The target is a Cro/C1-type HTH DNA-binding domain-containing protein from Flavobacterium.

Target sequence: MQSELDNIKETLTERIRILFMEQHNGNKLQFAKKVGCDEKTLRLVFDKNQGMTMNLFFKIAHALKVEPSELIKDLKIDFENDI

Starting antibody Fv, numbered sequentially along each chain: VH: DVQLQESGPSLVKPSQTLSLTCSVTGDSDSNDAYSWIRKFPGNRLEYMGYVESDGKTAYNPSLKSRISITRDTSKNQYYLDLNSVTTEDTATYYCANRAGEYWGQGTLVTVSA VL: DIVLTQSPATLSVTPGNSVSLSCRASQSGFPAYHWYQQKSHESPRLLIKATKELMSGIPSRFSGSGSGTDFTLSINSVETEDFGMYFCQQVSFFSITFGGGTKLEIK

Structure prediction before any mutation:
């Protein structure tokens, strides 16, 4: 259960990280400014697989110029295991 | 704008370590990540890895046991170390910023006995 | 790893004609796709990022398109300065890889 949730978060985080790396040269300071959050927050999300609030998620999607739906597309929860 | 220049030996013997320096000058952002890429004879490009501003790295899995990418922020320099080279490591080596907007001129390194 | 297959390997064209260069990925996913140009004795030059975003300073005769596993670089009315190598690149959570390249040469 916990490992399934971590896998879902890791997949979402990696999608975000790919776009961030391509758009911002891996520059967390610049990206944090564009998102409207602290650089420490980004480090926790990217490096420690920390969950993000929905507000932060939407701010990230806006900063990356991507629809939120595209970031979560095809993420699957296994209902047989009650996640 | 931003200029990148690779430097180091042009000839390395097999089993030795290939060590290159990327010097970055101009209007660069020290918070950017920087990459190493190589081009083999026959025009094949291989992405080797990158280093972030805080020293975190990501490496091509095929090189992971032999590669080290580091940085010196005060000198605005980025370093490639490739251990245990063989003739198959003969290539032109480039540094670039992570997004590929600025590239060095490239340096040919030949691995030969 | 995602393998990128570029075709054709060589494309001969008369200046003024239009061409399309193909890049086919071995699997689909959430990768970013980019196009680079490399002329003789020069470093690679980023032309297109994220499938279709034209980089600043790149002529508007260049365009990119595609989705899924099939991506295309189009050059409308090729000029003599366009001859050289063209590489596609993908970035995914598994790897960063380049295609084998297409050589654009004068017919």
């Amino acid at each position: 259960m916990q490992s399934e949730l971590d896998n879902i978060k890791e997949t979402l985080t990696e999608r975000i990280r790919i776009l961030f790396m391509e758009q911002h040269n891996g520059n967390k300071l610049q990206f944090a400014k564009k998102v409207g959050c602290d650089e420490k927050t980004l480090r926790l999300v990217f490096d420690k697989n920390q969950g993000m609030t929905m507000n932060l998620f939407f701010k990230i999607a806006h900063a990356l110029k991507v629809e939120p739906s595209e970031l979560i597309k095809d993420l699957k929860i296994d209902f047989e295991n009650d996640i | 704008d931003v200029q990148l220049q690779e430097s180091g030996p042009s000839l390395v013997k097999p089993s030795q370590t290939l060590s290159l320096t990327c010097s970055v000058t101009g209007d660069s952002d020290s918070n950017d990540a920087y990459s190493w890429i190589r081009k083999f004879p026959g025009n094949r490009l291989e992405y080797m890895g990158y280093v972030e501003s805080d020293g975190k790295t990501a490496y091509n899995p095929s090189l992971k046991s032999r590669i080290s990418i580091t940085r010196d922020t005060s000198k605005n320099q980025y370093y490639l170390d490739l251990n245990s080279v063989t003739t198959e490591d003969t290539a032109t080596y480039y540094c670039a910023n992570r997004a590929g907007e600025y590239w060095g001129q490239g340096t040919l390194v030949t691995v030969s006995a | 790893d995602i393998v990128l297959t570029q075709s054709p390997a060589t494309l001969s064209v008369t200046p003024g004609n239009s061409v399309s260069l193909s890049c086919r990925a071995s699997q689909s996913g959430f990768p970013a796709y980019h196009w680079y140009q490399q002329k003789s004795h020069e470093s690679p030059r980023l032309l297109i990022k994220a499938t279709k975003e034209l980089m600043s300073g790149i002529p508007s005769r260049f365009s990119g398109s595609g989705s899924g596993t099939d991506f295309t670089l189009s050059i409308n009315s090729v000029e003599t300065e366009d001859f050289g190598m063209y590489f596609c690149q993908q970035v995914s959570f598994f790897s960063i890889t380049f295609g084998g390249g297409t050589k654009l040469e004068i017919k």

All structures and effects described here are computed predictions that no measurement has verified.

The first mutant, light S92Y, is predicted to retain about the affinity of the starting design. Light Ser92, in CDR-L3, only grazes target Ile18, and the tyrosine finds no lasting contact with the target. Its neighbor, light Phe93, also stops packing against Ile18. The larger side chain seems to offer the interface nothing, and the starting design remains the best design so far.

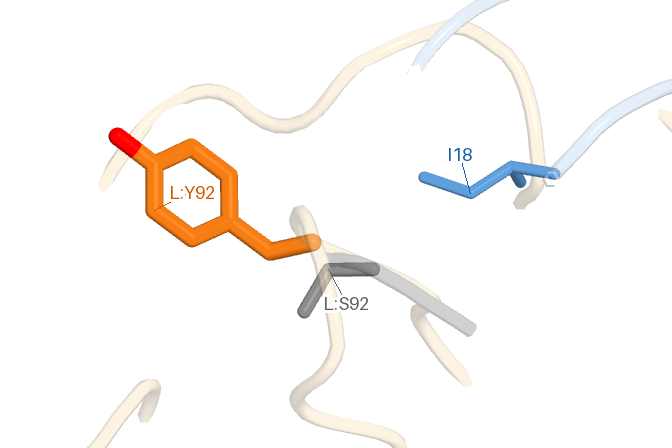
Light S92Y beside target Ile18, with the old side chain in gray, the new one in orange and target residues in blue. Only one of the repeated predictions is pictured each time, with dashes for its possible hydrogen bonds; only those that persist from model to model count as bonds in the text.

The heavy D54F mutant behaves in the model as a weaker binder. Heavy Asp54, in CDR-H2, sits close to target Asp47, so removing its negative charge might be expected to relieve repulsion. With phenylalanine there, however, the model cannot place the antibody reliably. A large hydrophobic ring may be a poor match for this charged patch, though the contacts do not establish the cause. Asp54 stays.

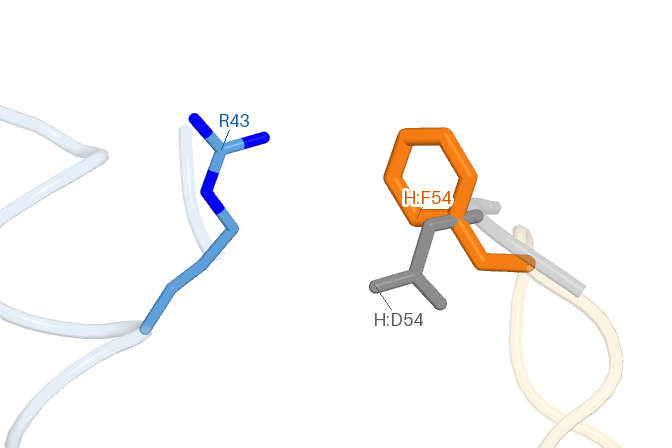
Heavy D54F, shown with target Arg43.

According to the prediction, light F30E makes the antibody worse at holding the target. Light Phe30, in CDR-L1, packs against target Arg15 and Leu19. Glutamate could in principle pair with the arginine, but the mutant has no dependable binding pose. This suggests that the site values a broad nonpolar surface above a complementary charge, and the change is dropped.

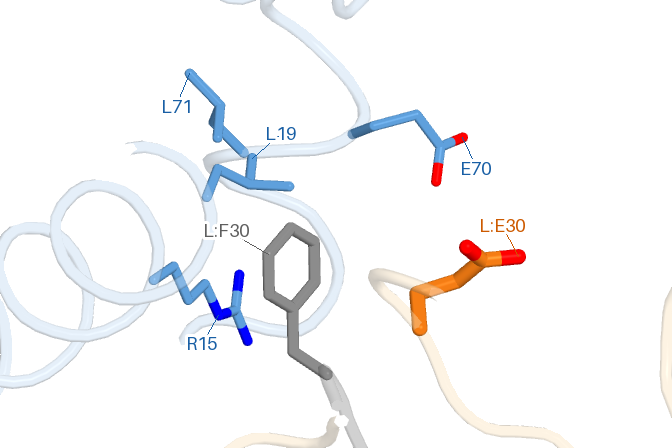
Light F30E, shown with target Arg15, Leu19, Glu70 and Leu71.

For heavy R98Y, the predicted outcome is a gain of affinity. Heavy Arg98, in CDR-H3, packs against target Met21 and Asn25, forms a salt bridge with Glu22 and hydrogen-bonds to Asn25 through its backbone. Tyrosine keeps that packing and the backbone bond, and it lies against Glu22 in place of the salt bridge. A flat, fairly rigid ring probably covers this helical surface better than a flexible charged chain does. This mutant becomes the best design so far.

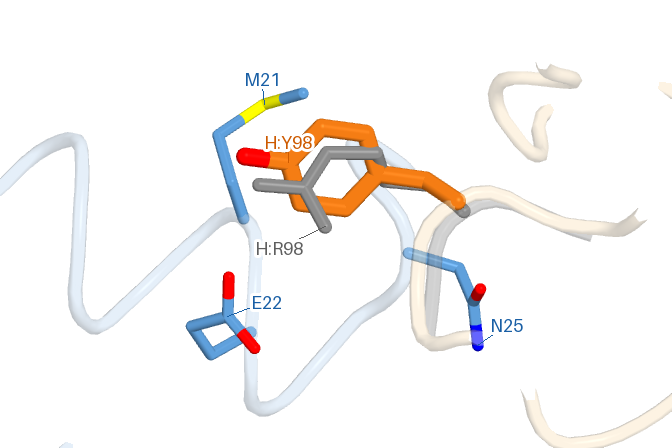
Heavy R98Y, shown with target Met21, Glu22 and Asn25.

The computed verdict on heavy N31L is that binding worsens sharply. In the best design so far, heavy Asn31 of CDR-H1 rests against target Asn27 and Leu29, where a loop leads into a helix. Leucine is similar in size but entirely nonpolar, and the model finds no convincing pose with it. The polar amide may suit the edge of this loop, or help shape CDR-H1 itself. Asn31 is kept.

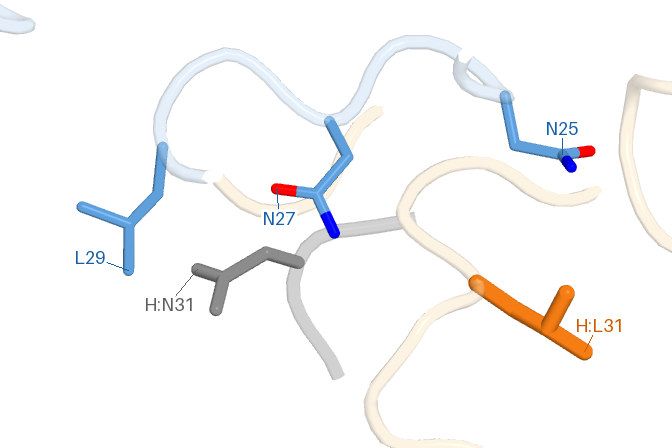
Heavy N31L laid onto the earlier design's pose, with target Asn25, Asn27 and Leu29.

In this model, heavy E101Y appears to leave the antibody worse at binding the target. Heavy Glu101, in CDR-H3, hydrogen-bonds to target Asn25, whereas tyrosine makes no stable target contact. Heavy Asn97 loses its own bond to Asn25, and light Phe30 and His34 lose packing on target Arg15 and Glu22, respectively. New contacts appear, including a hydrogen bond from heavy Asp32 to Asn25 and a salt bridge from heavy Asp54 to target Lys28, but they evidently do not compensate. The change is set aside.

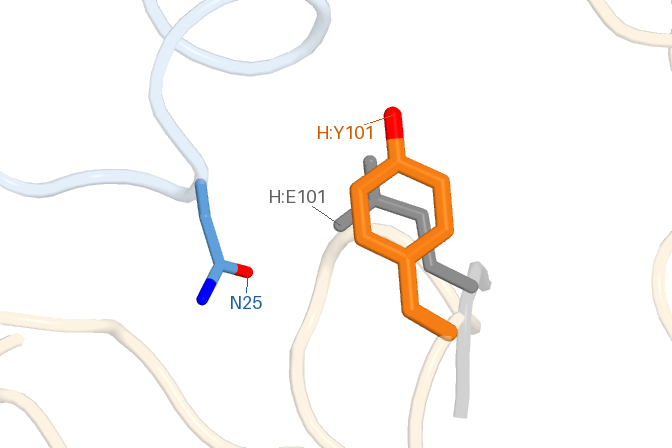
Heavy E101Y, shown with target Asn25.

With heavy Y98W, predicted affinity falls far below that of the best design so far. Heavy Tyr98 lies against target Met21, Glu22 and Asn25 while its backbone bonds to Asn25. With tryptophan, no reliable pose emerges. Being aromatic is apparently not enough here, and the wider double ring may not fit while the backbone stays close to Asn25. Tyr98 remains.

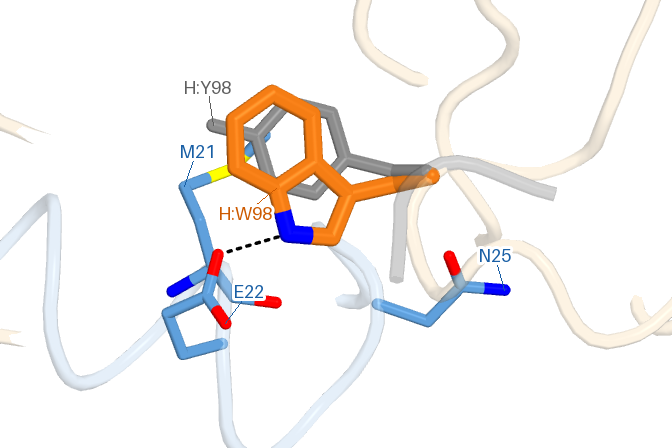
Heavy Y98W, shown with target Met21, Glu22 and Asn25.

The heavy N97P mutant is modelled as a compromised binder. Heavy Asn97, in CDR-H3, both packs against target Asn25 and hydrogen-bonds to it. Proline only brushes that residue, and light Phe30 also loses its packing on target Arg15. Proline has no polar side-chain group and restricts the backbone, so it probably costs both a direct bond and some of the loop's fit. It is not carried forward.

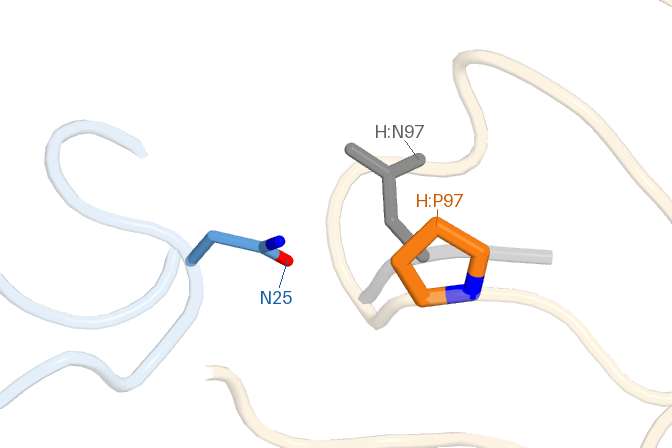
Heavy N97P, shown with target Asn25.

Light A32W is predicted to loosen the antibody's hold on the target. Light Ala32, in CDR-L1, packs against target Glu22, while tryptophan packs against Leu19 instead. The heavy chain's contacts shift too: Asp32 gains a bond to target Asn25, Asp54 pairs with Lys28 and Lys56 meets Arg17, but heavy Asn97 and Glu101 both lose their bonds to Asn25. The bulky ring likely nudges the target out of register with CDR-H3. The change is rejected.

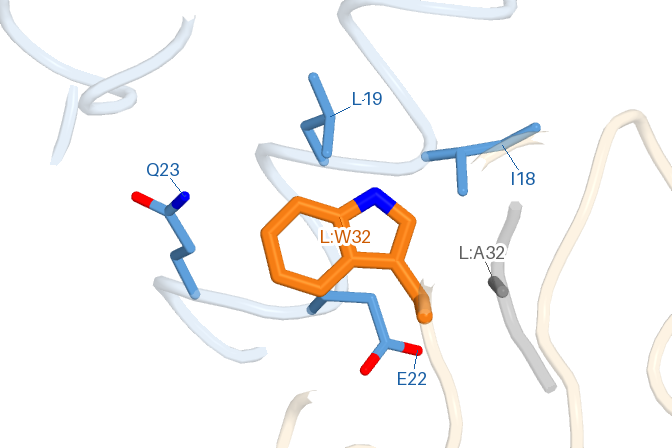
Light A32W, shown with target Ile18, Leu19, Glu22 and Gln23.

For heavy Y98N, the prediction is a loss of affinity. Asparagine preserves the backbone bond to target Asn25 and adds a hydrogen bond to the backbone of Met21, while light Phe30 picks up contact with target Leu71. However, the tyrosine's packing across Met21, Glu22 and Asn25 is gone. Taken with arginine and tryptophan, this suggests that the position needs a well-fitted surface more than another polar bond. Tyr98 is kept.

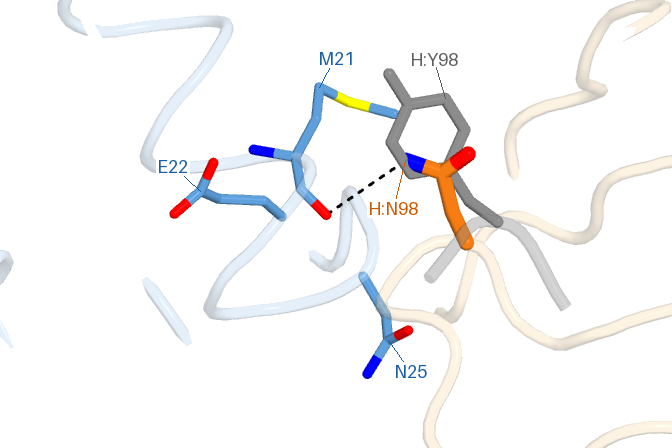
Heavy Y98N, shown with target Met21, Glu22 and Asn25.

The modelled verdict on heavy N31V is much poorer binding. Valine replaces the asparagine that rests on target Asn27 and Leu29, and the complex again lacks a trustworthy pose. Since valine is smaller than leucine, excess bulk alone is an unlikely explanation. Both remove the amide, and the design keeps Asn31.

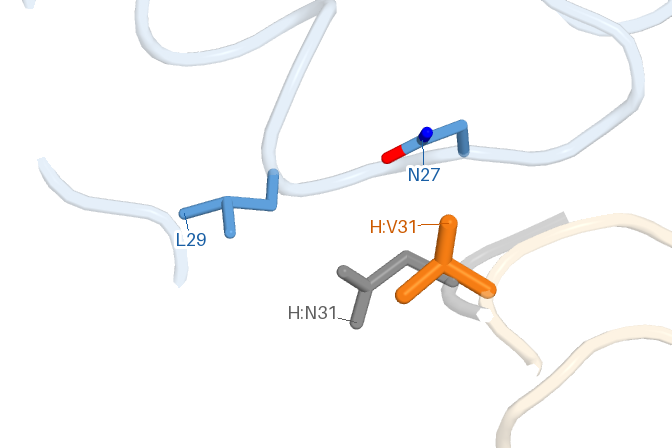
Heavy N31V, shown with target Asn27 and Leu29.

In this model, heavy N31T appears to leave the antibody a poorer binder. Threonine gives up the packing on target Asn27 and Leu29 and only skims Asn25 and Gly26. Next door, heavy Asp32 loses its packing on Asn25 and its bond to Asn27, and heavy Asn97 loses its bond to Asn25. Heavy Glu52 gains contact with target Met21, as does light Phe93 with Arg15. The setback is smaller than with leucine or valine, so polarity may help, but asparagine's particular shape seems to matter too. The change is dropped.

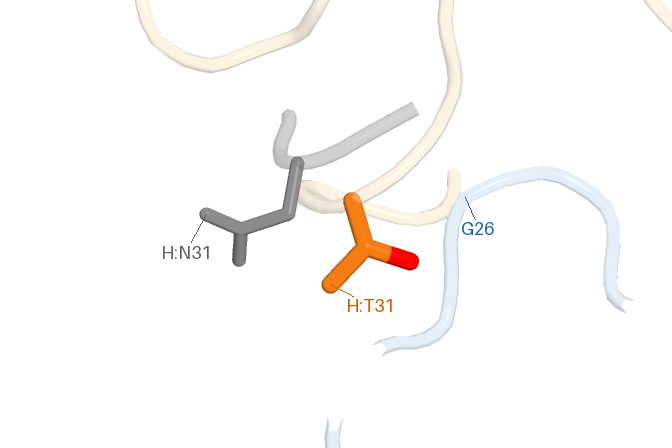
Heavy N31T, with the old binder laid onto the new pose, beside target Gly26.

With light F30W, predicted affinity improves over the best design so far. At this stage, light Phe30 packs only against target Arg15. Tryptophan keeps that contact and reaches Glu70 and Leu71 on another target helix. Its larger ring probably spans the two helices, which agrees with the earlier indication from glutamate that this position rewards packing. The change joins heavy R98Y in the best design so far.

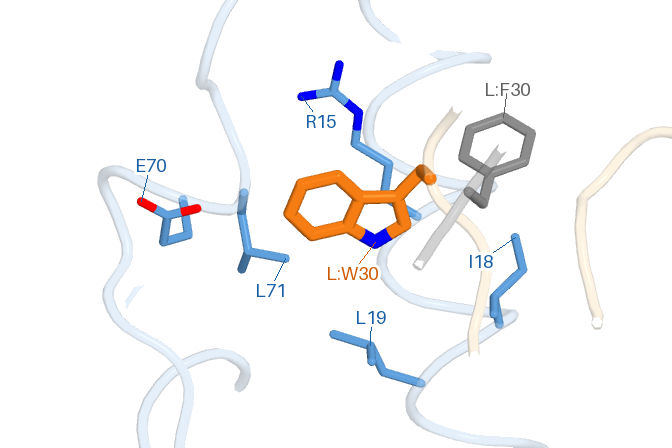
Light F30W, shown with target Arg15, Ile18, Leu19, Glu70 and Leu71.

The heavy E101D mutant behaves in the prediction as a severely weakened binder. Aspartate keeps the charge of heavy Glu101 but is one carbon shorter, and it forms no lasting contact with the target. Beyond that lost bond to target Asn25, heavy Asn97 loses its bond and packing there, and heavy Tyr98 loses its backbone bond. Light Trp30 does gain contact with target Leu19. As with tyrosine at this position, the damage spreads, suggesting that glutamate's reach and hydrogen bonding together organize CDR-H3 around Asn25. Glu101 stays.

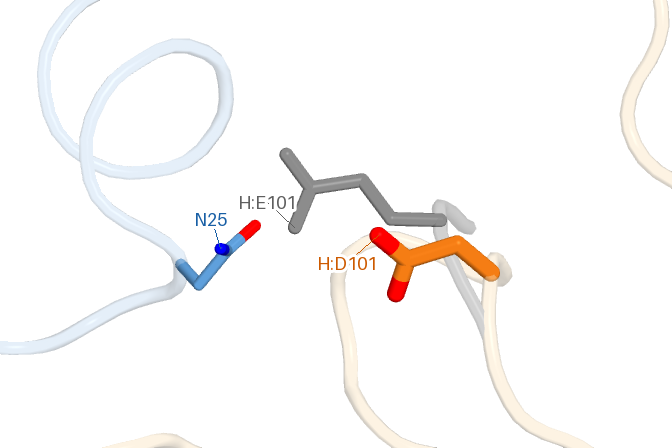
Heavy E101D, shown with target Asn25.

According to the prediction, light A32L makes the antibody better at holding the target. Leucine keeps the alanine's contact with target Glu22 and extends onto the hydrophobic Ile18 and Leu19. Light Trp30 also gains packing on Leu19, and heavy Asp54 no longer sits near the like charge of target Asp47. Leucine seems large enough to fill the space, yet it spares the bonds to Asn25 that tryptophan disrupts. This mutant becomes the best design so far.

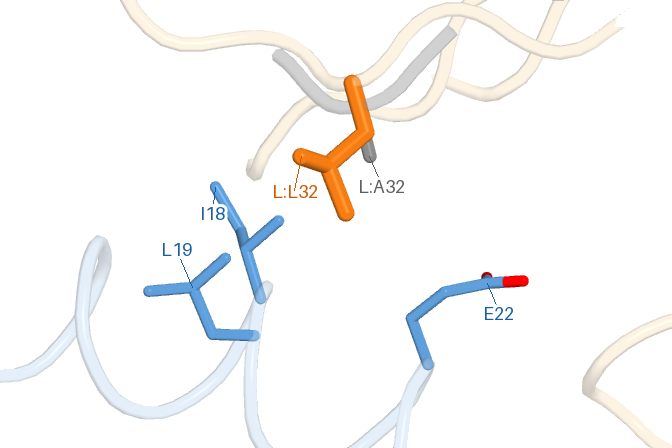
Light A32L, shown with target Ile18, Leu19 and Glu22.

The best design overall combines heavy R98Y, light F30W and light A32L. It has a confidently modelled interface and is predicted to bind far better than the starting design.

Final sequence: VH: DVQLQESGPSLVKPSQTLSLTCSVTGDSDSNDAYSWIRKFPGNRLEYMGYVESDGKTAYNPSLKSRISITRDTSKNQYYLDLNSVTTEDTATYYCANYAGEYWGQGTLVTVSA VL: DIVLTQSPATLSVTPGNSVSLSCRASQSGWPLYHWYQQKSHESPRLLIKATKELMSGIPSRFSGSGSGTDFTLSINSVETEDFGMYFCQQVSFFSITFGGGTKLEIK

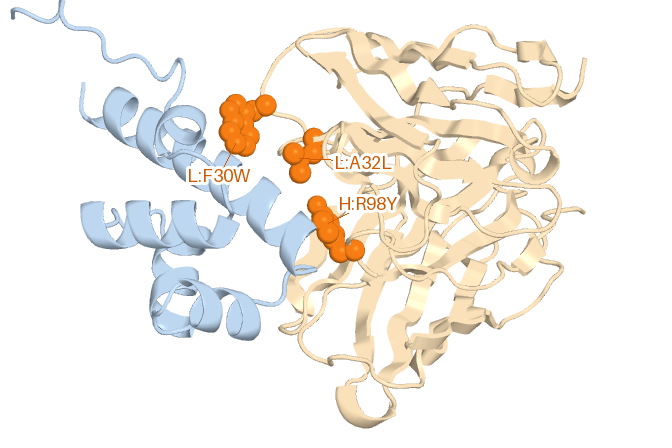
The whole final complex, with the target in pale blue, the antibody in pale orange and side chains that differ from the start as orange spheres.

The predictions favor a binder that keeps a precise polar grip on the target's loop from Asn25 to Asn27. Heavy Asn97, Glu101 and the backbones of heavy Ala33, Tyr98 and Ala99 hydrogen-bond to Asn25, while heavy Asp29 and Asp32 bond to Asn27. Heavy position 31 does best as asparagine, although it makes no steady contact in the final model and may act indirectly. Alongside, heavy Glu52 pairs with target Arg17 and Lys28, heavy Lys56 pairs with Asp47, heavy Tyr50 meets Arg17 and Met21, and light His34 bonds to Glu22.

On the neighboring helices, the predictions favor packing matched to the available space: tyrosine at heavy 98 over target Met21 and Glu22, tryptophan at light 30 against Arg15, Leu19 and Leu71, and leucine at light 32 against Ile18, Leu19 and Glu22. They disfavor tryptophan at heavy 98 or light 32, glutamate at light 30, asparagine at heavy 98 and phenylalanine at heavy 54. Above all, they favor leaving the side chains around Asn25 and Asn27 undisturbed, since even shortening heavy Glu101 by one carbon carries a large predicted cost.